Biochemist: What is the target, and where does the binder sit?

Structural biologist: It is a thioesterase domain-containing protein from Pseudodonghicola, possibly just one domain of it. The binder, a nanobody, lies across strands bearing both charged and hydrophobic side chains, and reaches nearby loops. All structures and changes in binding here are computed rather than measured.

Biochemist: Numbering runs sequentially along each chain, with no antibody scheme.

The target is: MRDQMWDQDMPNMDLGAFNRLVGVELDAWGPGLSRVVFDVEDKHMNGLGIAHGGSAMTGLDFAMGMAACYTPAGEPRRRCVTLSMNTQFLKALSPGRAVIEARQVGGGGKTVFLEAELRDAEADVCSRAQGVFRRIASEG

The starting nanobody is: QVQLVESGGGLVQVGGSLRLSCVVSGSFLSFYIMGWYRQAPGKRREMVADILFTGRTYYAGSVKGRFTISRDNAKKTSYLQMNNVKPEDTGVYYCRLLNFGAYWGQGTQVTVSS

Co-folded model of the target and the binder:
């Protein structure tokens, strides 16, 4: 059953100007689940030559938000907003492919609790995040 | 439980080709990311290639243009086609699955001889 939730074709959708600026892309999407990727490049670097924490936080926030507001194909886009987010930076994120996986760990109808991990190209966890999101009523 | 089994390793001449396979077994994992990593004696394990659920691929600079990663989702198998191999390609090759966690195979030895 879970495998079928992830086999759905993802629509080509506008992820927003800031997510385009950072270069985040959705790789997988399902109820309470998401995977986001982005290529860490020179534009993401801080003065130390490692990824700015804000770059990682952008990807983590986006991944958790997408997991919180999964929208089945053919339904009106569900939306949510971030209420809070905590992030731990565990390993410097160097240039290369970053993968973020987010999952719902609690909540329900309107308020949902998410976790996410960011891994670098070596598959090491570089950051972890926990977030609270609020689902917004469609057209309300 | 997820299990990964590599095969296809062995001895190959410089300039030759070799194809590695990684078979994934276990339930309900259809959207995973597959990758190939390698470790030479005395060195850190390094990424060689990744293939995302969407089919997008990534390569280490040292193998780009020579190696090709692919996947057959129906067979739950990832392949690493190694062409024009060099002595520095010698090492133990591991497949790795990412799906809310990292899962590693036991590795297969590749030895490039002159």
């Amino acid at each position: 059953m879970r495998d079928q939730m992830w086999d759905q074709d993802m629509p080509n959708m506008d992820l927003g100007a800031f997510n385009r600026l950072v270069g985040v892309e959705l790789d997988a999407w399902g109820p309470g689940l998401s995977r986001v990727v982005f290529d860490v490049e020179d534009k993401h670097m801080n003065g130390l030559g490692i990824a700015h924490g804000g770059s990682a936080m952008t990807g983590l926030d986006f991944a958790m938000g997408m997991a919180a507001c999964y929208t089945p194909a053919g339904e009106p886009r569900r939306r949510c907003v971030t209420l809070s987010m905590n992030t731990q930076f565990l390993k410097a994120l160097s240039p290369g492919r970053a993968v973020i996986e987010a999952r719902q760990v609690g909540g329900g109808g309107k308020t949902v609790f998410l976790e996410a991990e960011l891994r670098d190209a070596e598959a090491d966890v570089c950051s972890r995040a926990q977030g609270v999101f609020r689902r917004i009523a469609s057209e309300g | 439980q997820v299990q990964l089994v590599e095969s296809g390793g062995g001895l190959v001449q410089v300039g030759g080709s070799l194809r590695l396979s990684c078979v994934v077994s276990g339930s309900f994992l259809s959207f995973y990311i597959m990758g190939w990593y390698r470790q030479a004696p005395g060195k850190r394990r390094e990424m060689v290639a990744d293939i995302l659920f969407t089919g997008r691929t990534y390569y280490a600079g040292s193998v780009k243009g020579r190696f090709t990663i692919s996947r057959d989702n129906a067979k739950k198998t990832s392949y690493l086609q190694m062409n024009n191999v060099k002595p520095e390609d010698t090492g133990v090759y591991y497949c790795r699955l990412l799906n809310f966690g990292a899962y590693w195979g036991q590795g297969t030895q590749v030895t490039v001889s002159s």

The first round combines Y32F in CDR1, D50E and R56L in CDR2, and L98I in CDR3. What happens?

Structural biologist: The set is predicted to be very damaging, and the start remains the incumbent, the design to beat. Binder Tyr32 grazes target Arg35, and binder Leu98 rests on target Val99. Binder Asp50 pairs with target Arg97, and binder Arg56 with target Glu25 and Asp39. Leucine cannot form salt bridges, a plausible cost, but the variant has no reliable pose to inspect.

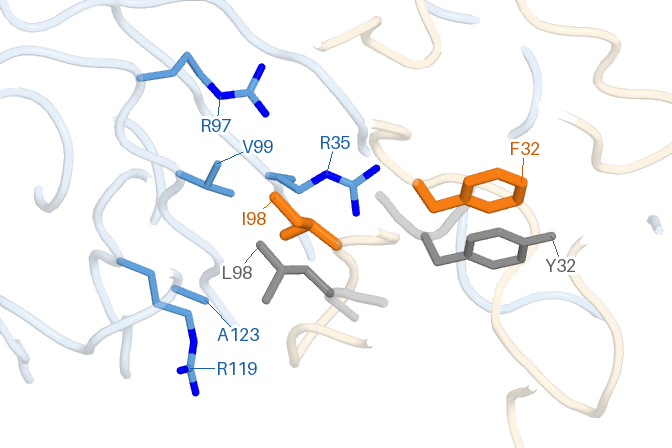
L98I and Y32F near target Arg35, Val99 and Arg119, with old side chains gray, new ones orange and target residues blue. In every panel, a dashed line is a polar contact in that particular model; the description keeps to bonds found in a majority of the models.

Biochemist: What about A102N, in CDR3?

Structural biologist: It is predicted to improve binding and joins the incumbent. The alanine only brushes target Arg119 and Ala123, whereas the longer, polar asparagine hydrogen-bonds to the Ala123 backbone, which probably helps anchor that loop. Binder Tyr37 and Arg96 also settle against Ala123, and binder Arg44 pairs with target Asp124.

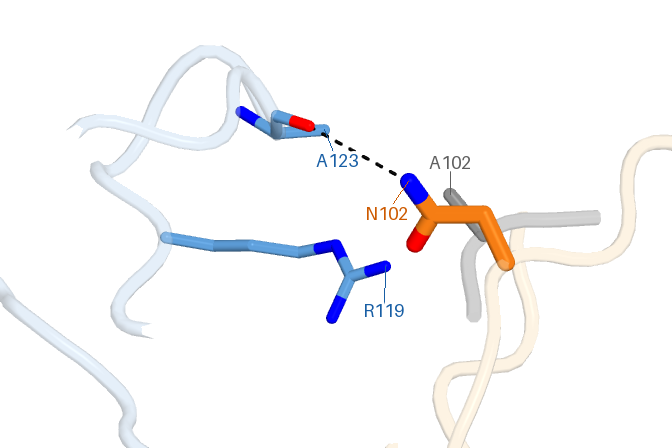
A102N beside target Arg119 and Ala123.

Biochemist: And F31R with I33E, in CDR1?

Structural biologist: The modelled interface deteriorates sharply, so both are dropped. Binder Phe31 touches target Ala28 and has a backbone hydrogen bond to target Arg35, while binder Ile33 lies against Arg35 and target Val99. Burying a charge beside valine may be costly, though the new contacts are uncertain.

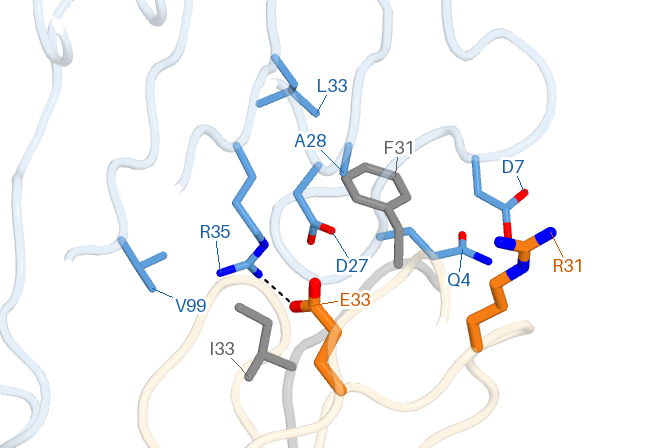
I33E and F31R with target Ala28, Arg35 and Val99.

Biochemist: How do L98I and F100P fare in CDR3?

Structural biologist: They are predicted to be very harmful and are discarded. Binder Leu98 covers target Val99, Glu101 and Arg119. Binder Phe100 meets target Leu33, Ser34 and Glu101, with a backbone hydrogen bond to the last. Proline lacks both the aromatic ring and the backbone NH, which may be why no convincing pose emerges.

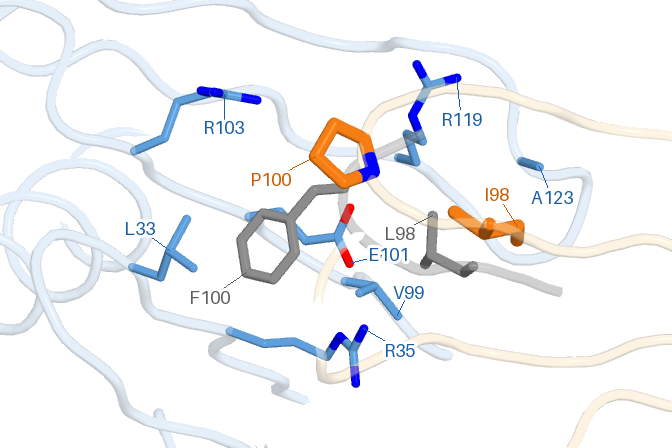
F100P and L98I with target Leu33, Val99 and Glu101.

Biochemist: What of L29F, F31Y and Y32L in CDR1, plus N102R?

Structural biologist: Together they are predicted to impair binding severely, and none is kept. Binder Leu29 and Tyr32 hardly reach the target, Phe31 gains a hydroxyl near target Ala28, and arginine replaces the asparagine bonded to target Ala123. The variant cannot be placed reliably, so the cause stays open.

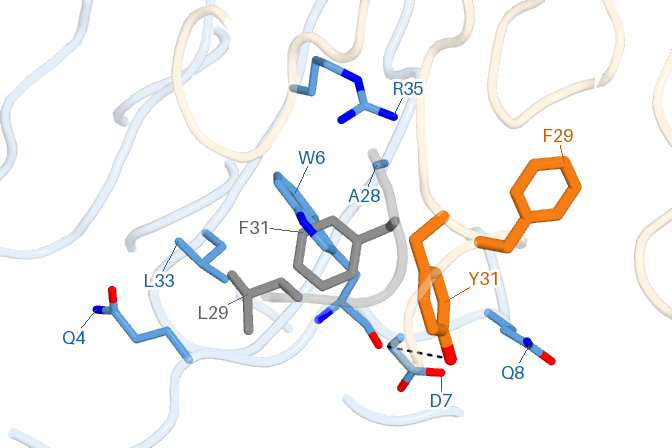
F31Y and L29F near target Gln4, Ala28 and Leu33.

Biochemist: And L52H alone, in CDR2?

Structural biologist: It is predicted to be strongly deleterious, so leucine stays. It fits against target Asp27 and Val37, while the histidine variant finds no dependable pose. I infer that a flat, polar ring suits the surface around that valine poorly.

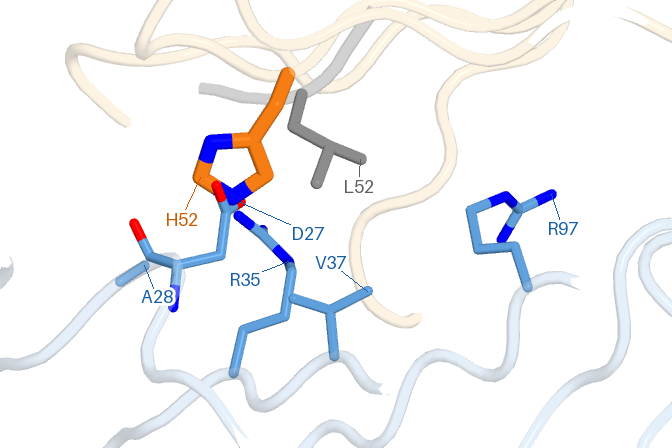
L52H laid onto the earlier design's pose, with target Asp27 and Val37.

Biochemist: This round pairs N99H with F100R in CDR3. What follows?

Structural biologist: The modelled interface deteriorates badly, and the incumbent stands. Binder Asn99 only skims target Arg35 and Glu101, so I suspect the exchange of the Phe100 ring for a charge beside target Leu33. Without a trustworthy pose or separate edits, that remains a guess.

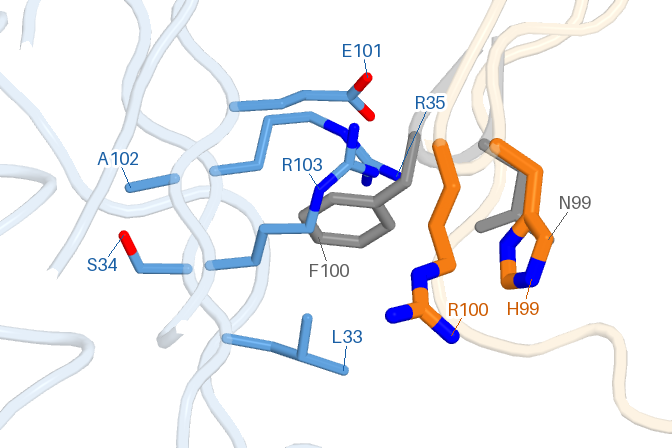
F100R and N99H laid onto the earlier design's pose, with target Leu33, Arg35 and Glu101.

Biochemist: What about T57L in CDR2 with N99L in CDR3?

Structural biologist: The pair is predicted to be beneficial, and both carry forward. Binder position 57 has no steady target contact before or after, and Leu99 skims target Arg35 and Glu101 just as asparagine does. Binder Leu98 gains a backbone hydrogen bond to Arg35, while binder Arg44 leaves both the repulsive target Lys91 and the attractive Asp124. The edited residues' own contacts do not explain the gain.

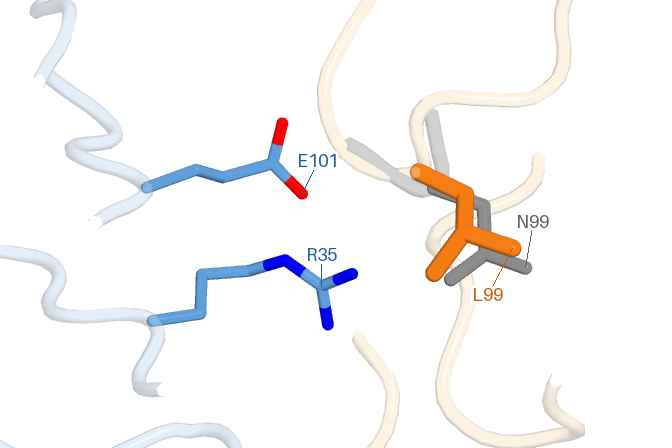
N99L beside target Arg35 and Glu101.

Biochemist: And F31S, in CDR1?

Structural biologist: It is predicted to be neutral, so the incumbent keeps Phe31. Serine gives up target Ala28 and Leu33 but retains contact with target Trp6 and the backbone hydrogen bond to Arg35. The ring appears dispensable here, perhaps because a backbone bond needs no particular side chain.

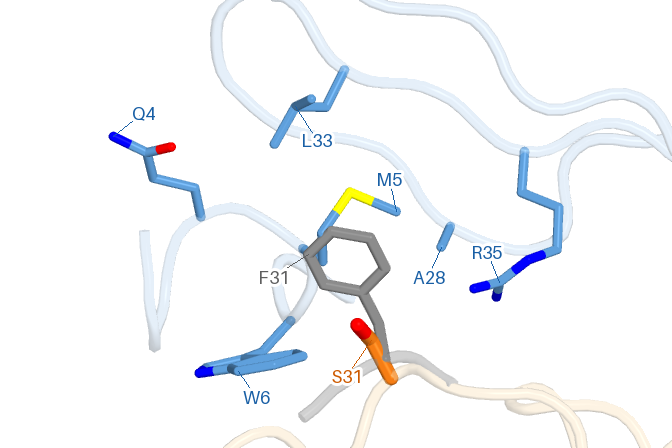
F31S with target Trp6, Ala28, Leu33 and Arg35.

Biochemist: How about S30F and I33A in the same loop?

Structural biologist: They are predicted to be highly damaging and are set aside. Binder position 30 switches from target Asp3 to Asp7. Alanine at 33 loses target Val99 and scarcely reaches Asp27 and Arg35. Removing isoleucine's bulk probably leaves a gap, although the larger residue at 30 may contribute.

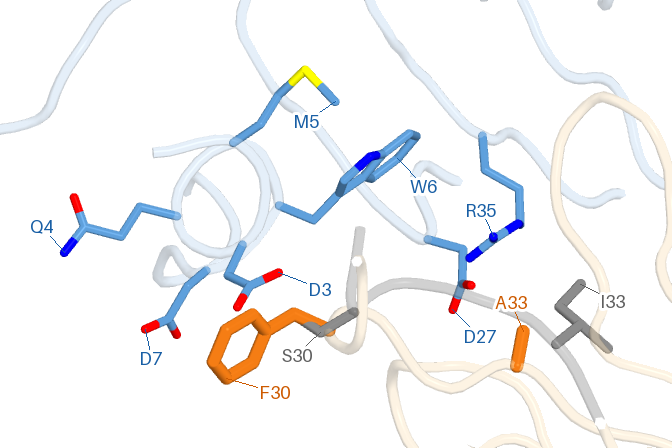
S30F and I33A with target Asp3, Asp7, Asp27 and Arg35.

Biochemist: What comes of S30R in CDR1 with L52Y, T54Y and Y58M in CDR2?

Structural biologist: This round is predicted to impair binding greatly, leaving the incumbent unchanged. Binder Ser30 touches target Asp3, binder Leu52 and Thr54 sit against target Asp27, and binder Tyr58 hydrogen-bonds to target Asp39. The new tyrosines may crowd the strands, and methionine has no hydroxyl, but the pose is too uncertain to tell.

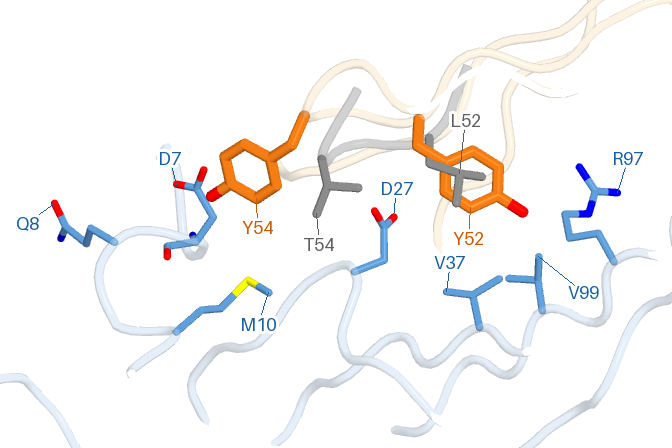
T54Y and L52Y laid onto the earlier design's pose, with target Asp27, Val37 and Arg97.

Biochemist: And L29I, F53R, Y58W and G101H, spread over all three CDRs?

Structural biologist: The modelled interface improves, and all four enter the incumbent. Binder Ile29 rests on target Met1 and Asp3, where leucine makes only glancing contact. Binder Trp58 keeps tyrosine's hydrogen bond to target Asp39 and contact with Arg97, and its broader ring reaches target Val37.

There are losses too. Binder Arg53 gives up phenylalanine's hold on target Asp7, Asp27 and Ala28, binder His101 loses glycine's backbone bond to target Glu101, and binder Thr54 stops hydrogen-bonding to Asp27. Binder Leu52 also leaves Val37. The new hydrophobic packing may outweigh all this, but no single edit can take the credit.

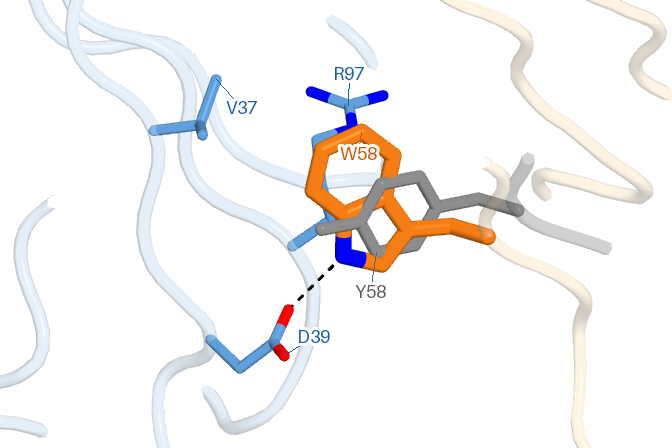
Y58W with target Val37, Asp39 and Arg97.

Biochemist: What does L99H do in CDR3?

Structural biologist: It is predicted to be very harmful, so Leu99 remains. By now that leucine lies against target Met1 and Trp6, whereas histidine merely brushes target Arg35 and Glu101. Binder Ile29 also loses Met1, and binder Ser30 its hydrogen bonds to target Asp3. A hydrophobic residue here seems to help hold the target's N-terminal segment.

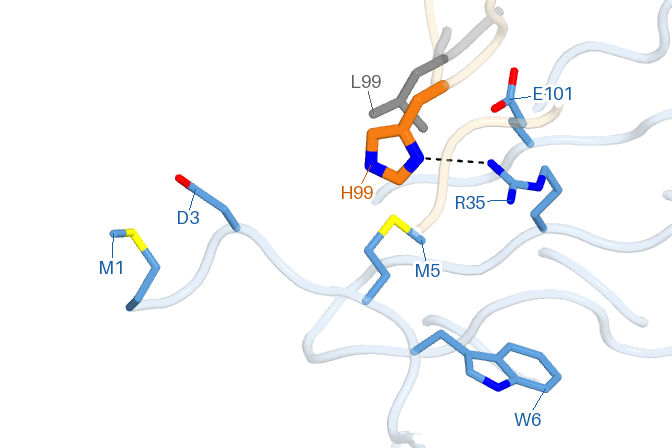
L99H with target Met1, Trp6, Arg35 and Glu101.

Biochemist: And F100Y next door?

Structural biologist: That edit is predicted to be strongly deleterious and is dropped. Tyrosine keeps phenylalanine's backbone bonds and its packing with target Trp6, Leu33, Glu101 and Arg103, but loses target Met1 and Ala102. The site probably accommodates an added hydroxyl poorly.

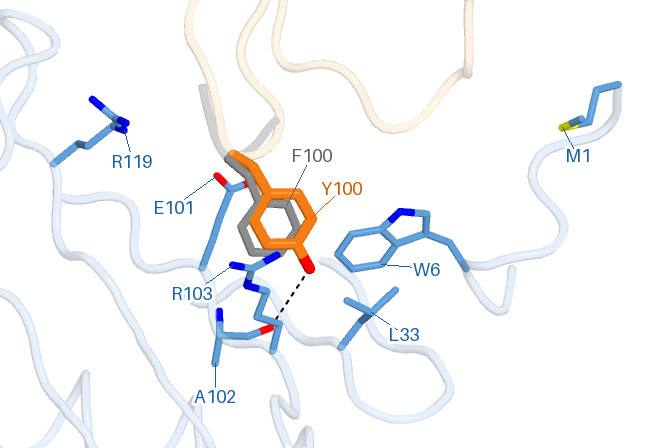
F100Y among target Met1, Trp6, Leu33, Ala102 and Arg103.

Biochemist: What about F31R in CDR1 with L52M in CDR2?

Structural biologist: The modelled interface deteriorates greatly, and neither is kept. Binder Arg31 retains target Asp3, Trp6 and Arg35 but loses Gln8 and Ala28. Binder Met52 keeps target Asp27 and adds Val37 and Arg97, so extra contact is no guarantee. A positive charge near Arg35 might be the cost, or methionine's flexibility.

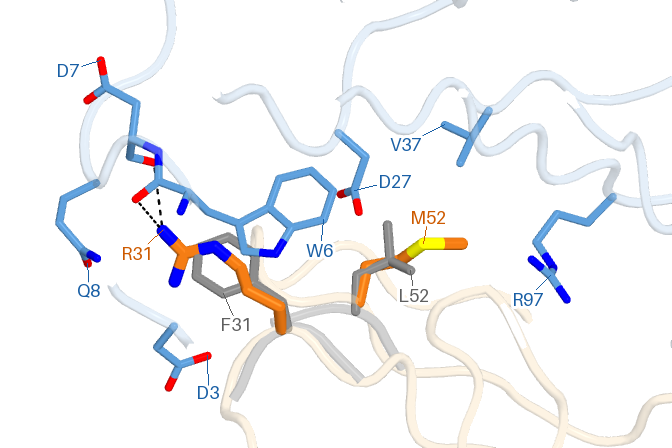
F31R and L52M with target Trp6, Gln8, Asp27 and Val37.

Biochemist: How do S30T and I33T in CDR1 fare with L98Y and F100I in CDR3?

Structural biologist: They are predicted to be severely damaging, and the incumbent holds. Binder Ser30 hydrogen-bonds to target Asp3, binder Ile33 and Leu98 share target Val99, and binder Phe100 spans the strands and N-terminal segment. Reshaping them all may spoil the fit, though no credible pose shows how.

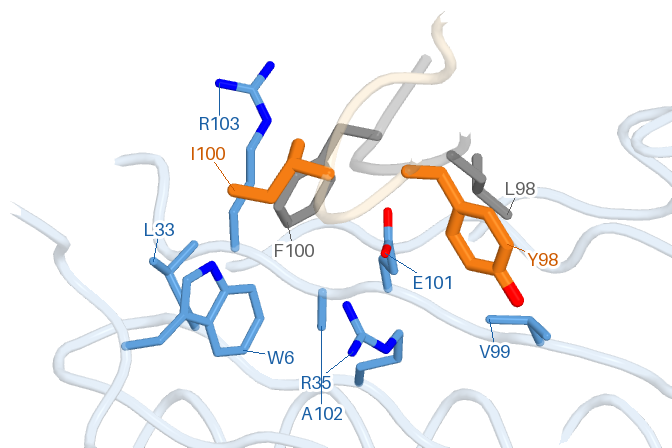
F100I and L98Y with target Trp6, Leu33, Val99 and Glu101.

Biochemist: And I29K and F31Y in CDR1 with L99R and F100L in CDR3?

Structural biologist: The combination is predicted to impair binding heavily and is discarded. All four original residues touch the target's N-terminal segment, at Met1 or Trp6. Adding charges and removing a ring plausibly disrupts that hydrophobic cluster, but the variant's placement is unresolved.

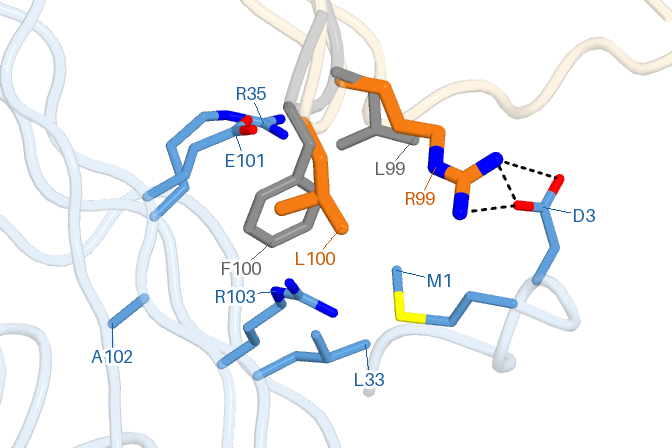
F100L and L99R with target Met1, Leu33 and Glu101.

Biochemist: What about R56L alone, in CDR2?

Structural biologist: It is predicted to be very harmful, so arginine stays. The salt bridges to target Glu25 and Asp39 vanish, and leucine only grazes target Arg97. Binder Trp58 also loses target Val37 and its bond to Asp39. This acidic patch appears to need a positive partner, which could also account for the first round.

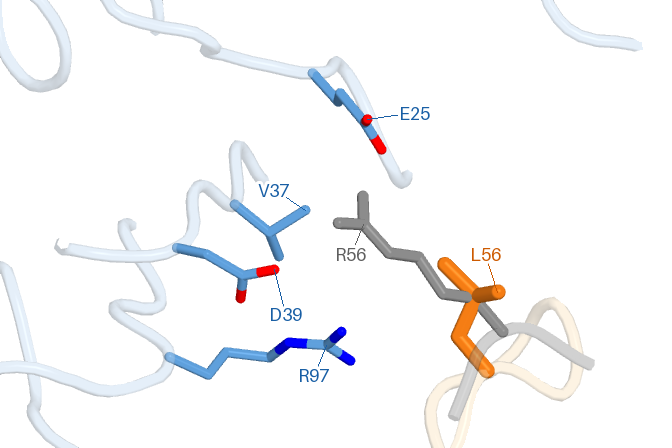
R56L with target Glu25, Val37, Asp39 and Arg97.

Biochemist: Which design comes out best overall?

Structural biologist: The one carrying L29I, F53R, T57L, Y58W, N99L, G101H and A102N. Together these are predicted to improve binding greatly over the start, with a confidently modelled interface.

Its sequence is: QVQLVESGGGLVQVGGSLRLSCVVSGSFISFYIMGWYRQAPGKRREMVADILRTGRLWYAGSVKGRFTISRDNAKKTSYLQMNNVKPEDTGVYYCRLLLFHNYWGQGTQVTVSS

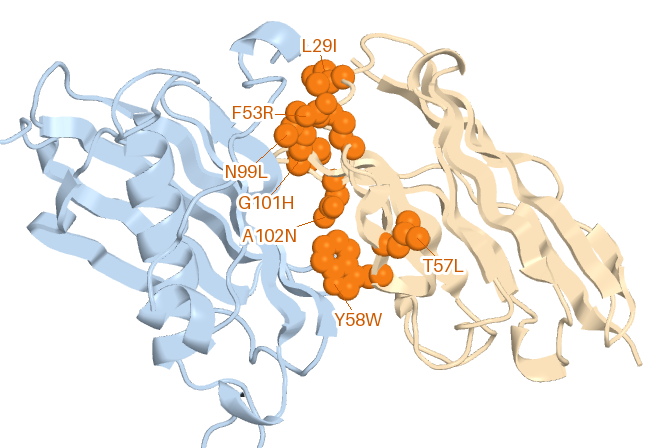
The final complex, with the target pale blue, the binder pale orange and side chains that differ from the start as orange spheres.

Biochemist: So what does this target want from a binder?

Structural biologist: The predictions favor hydrophobic packing bordered by matched polar groups. Single edits give the clearest support to binder Phe100 and Leu99 against target Met1 and Trp6, binder Leu52 beside target Asp27, and positive binder Arg56 facing target Glu25 and Asp39. Binder Asn102 supplies a hydrogen bond to the target's Ala123 backbone.

Combined edits and contacts suggest, less firmly, keeping the binder's aliphatic Ile29, Ile33 and Leu98, its acidic Asp50, and a hydrogen-bonding aromatic at 58. Binder position 31 tolerates serine in the setting tried. The predictions argue against histidine at 52 or 99, losing the charge at 56, and replacing Phe100, even with tyrosine.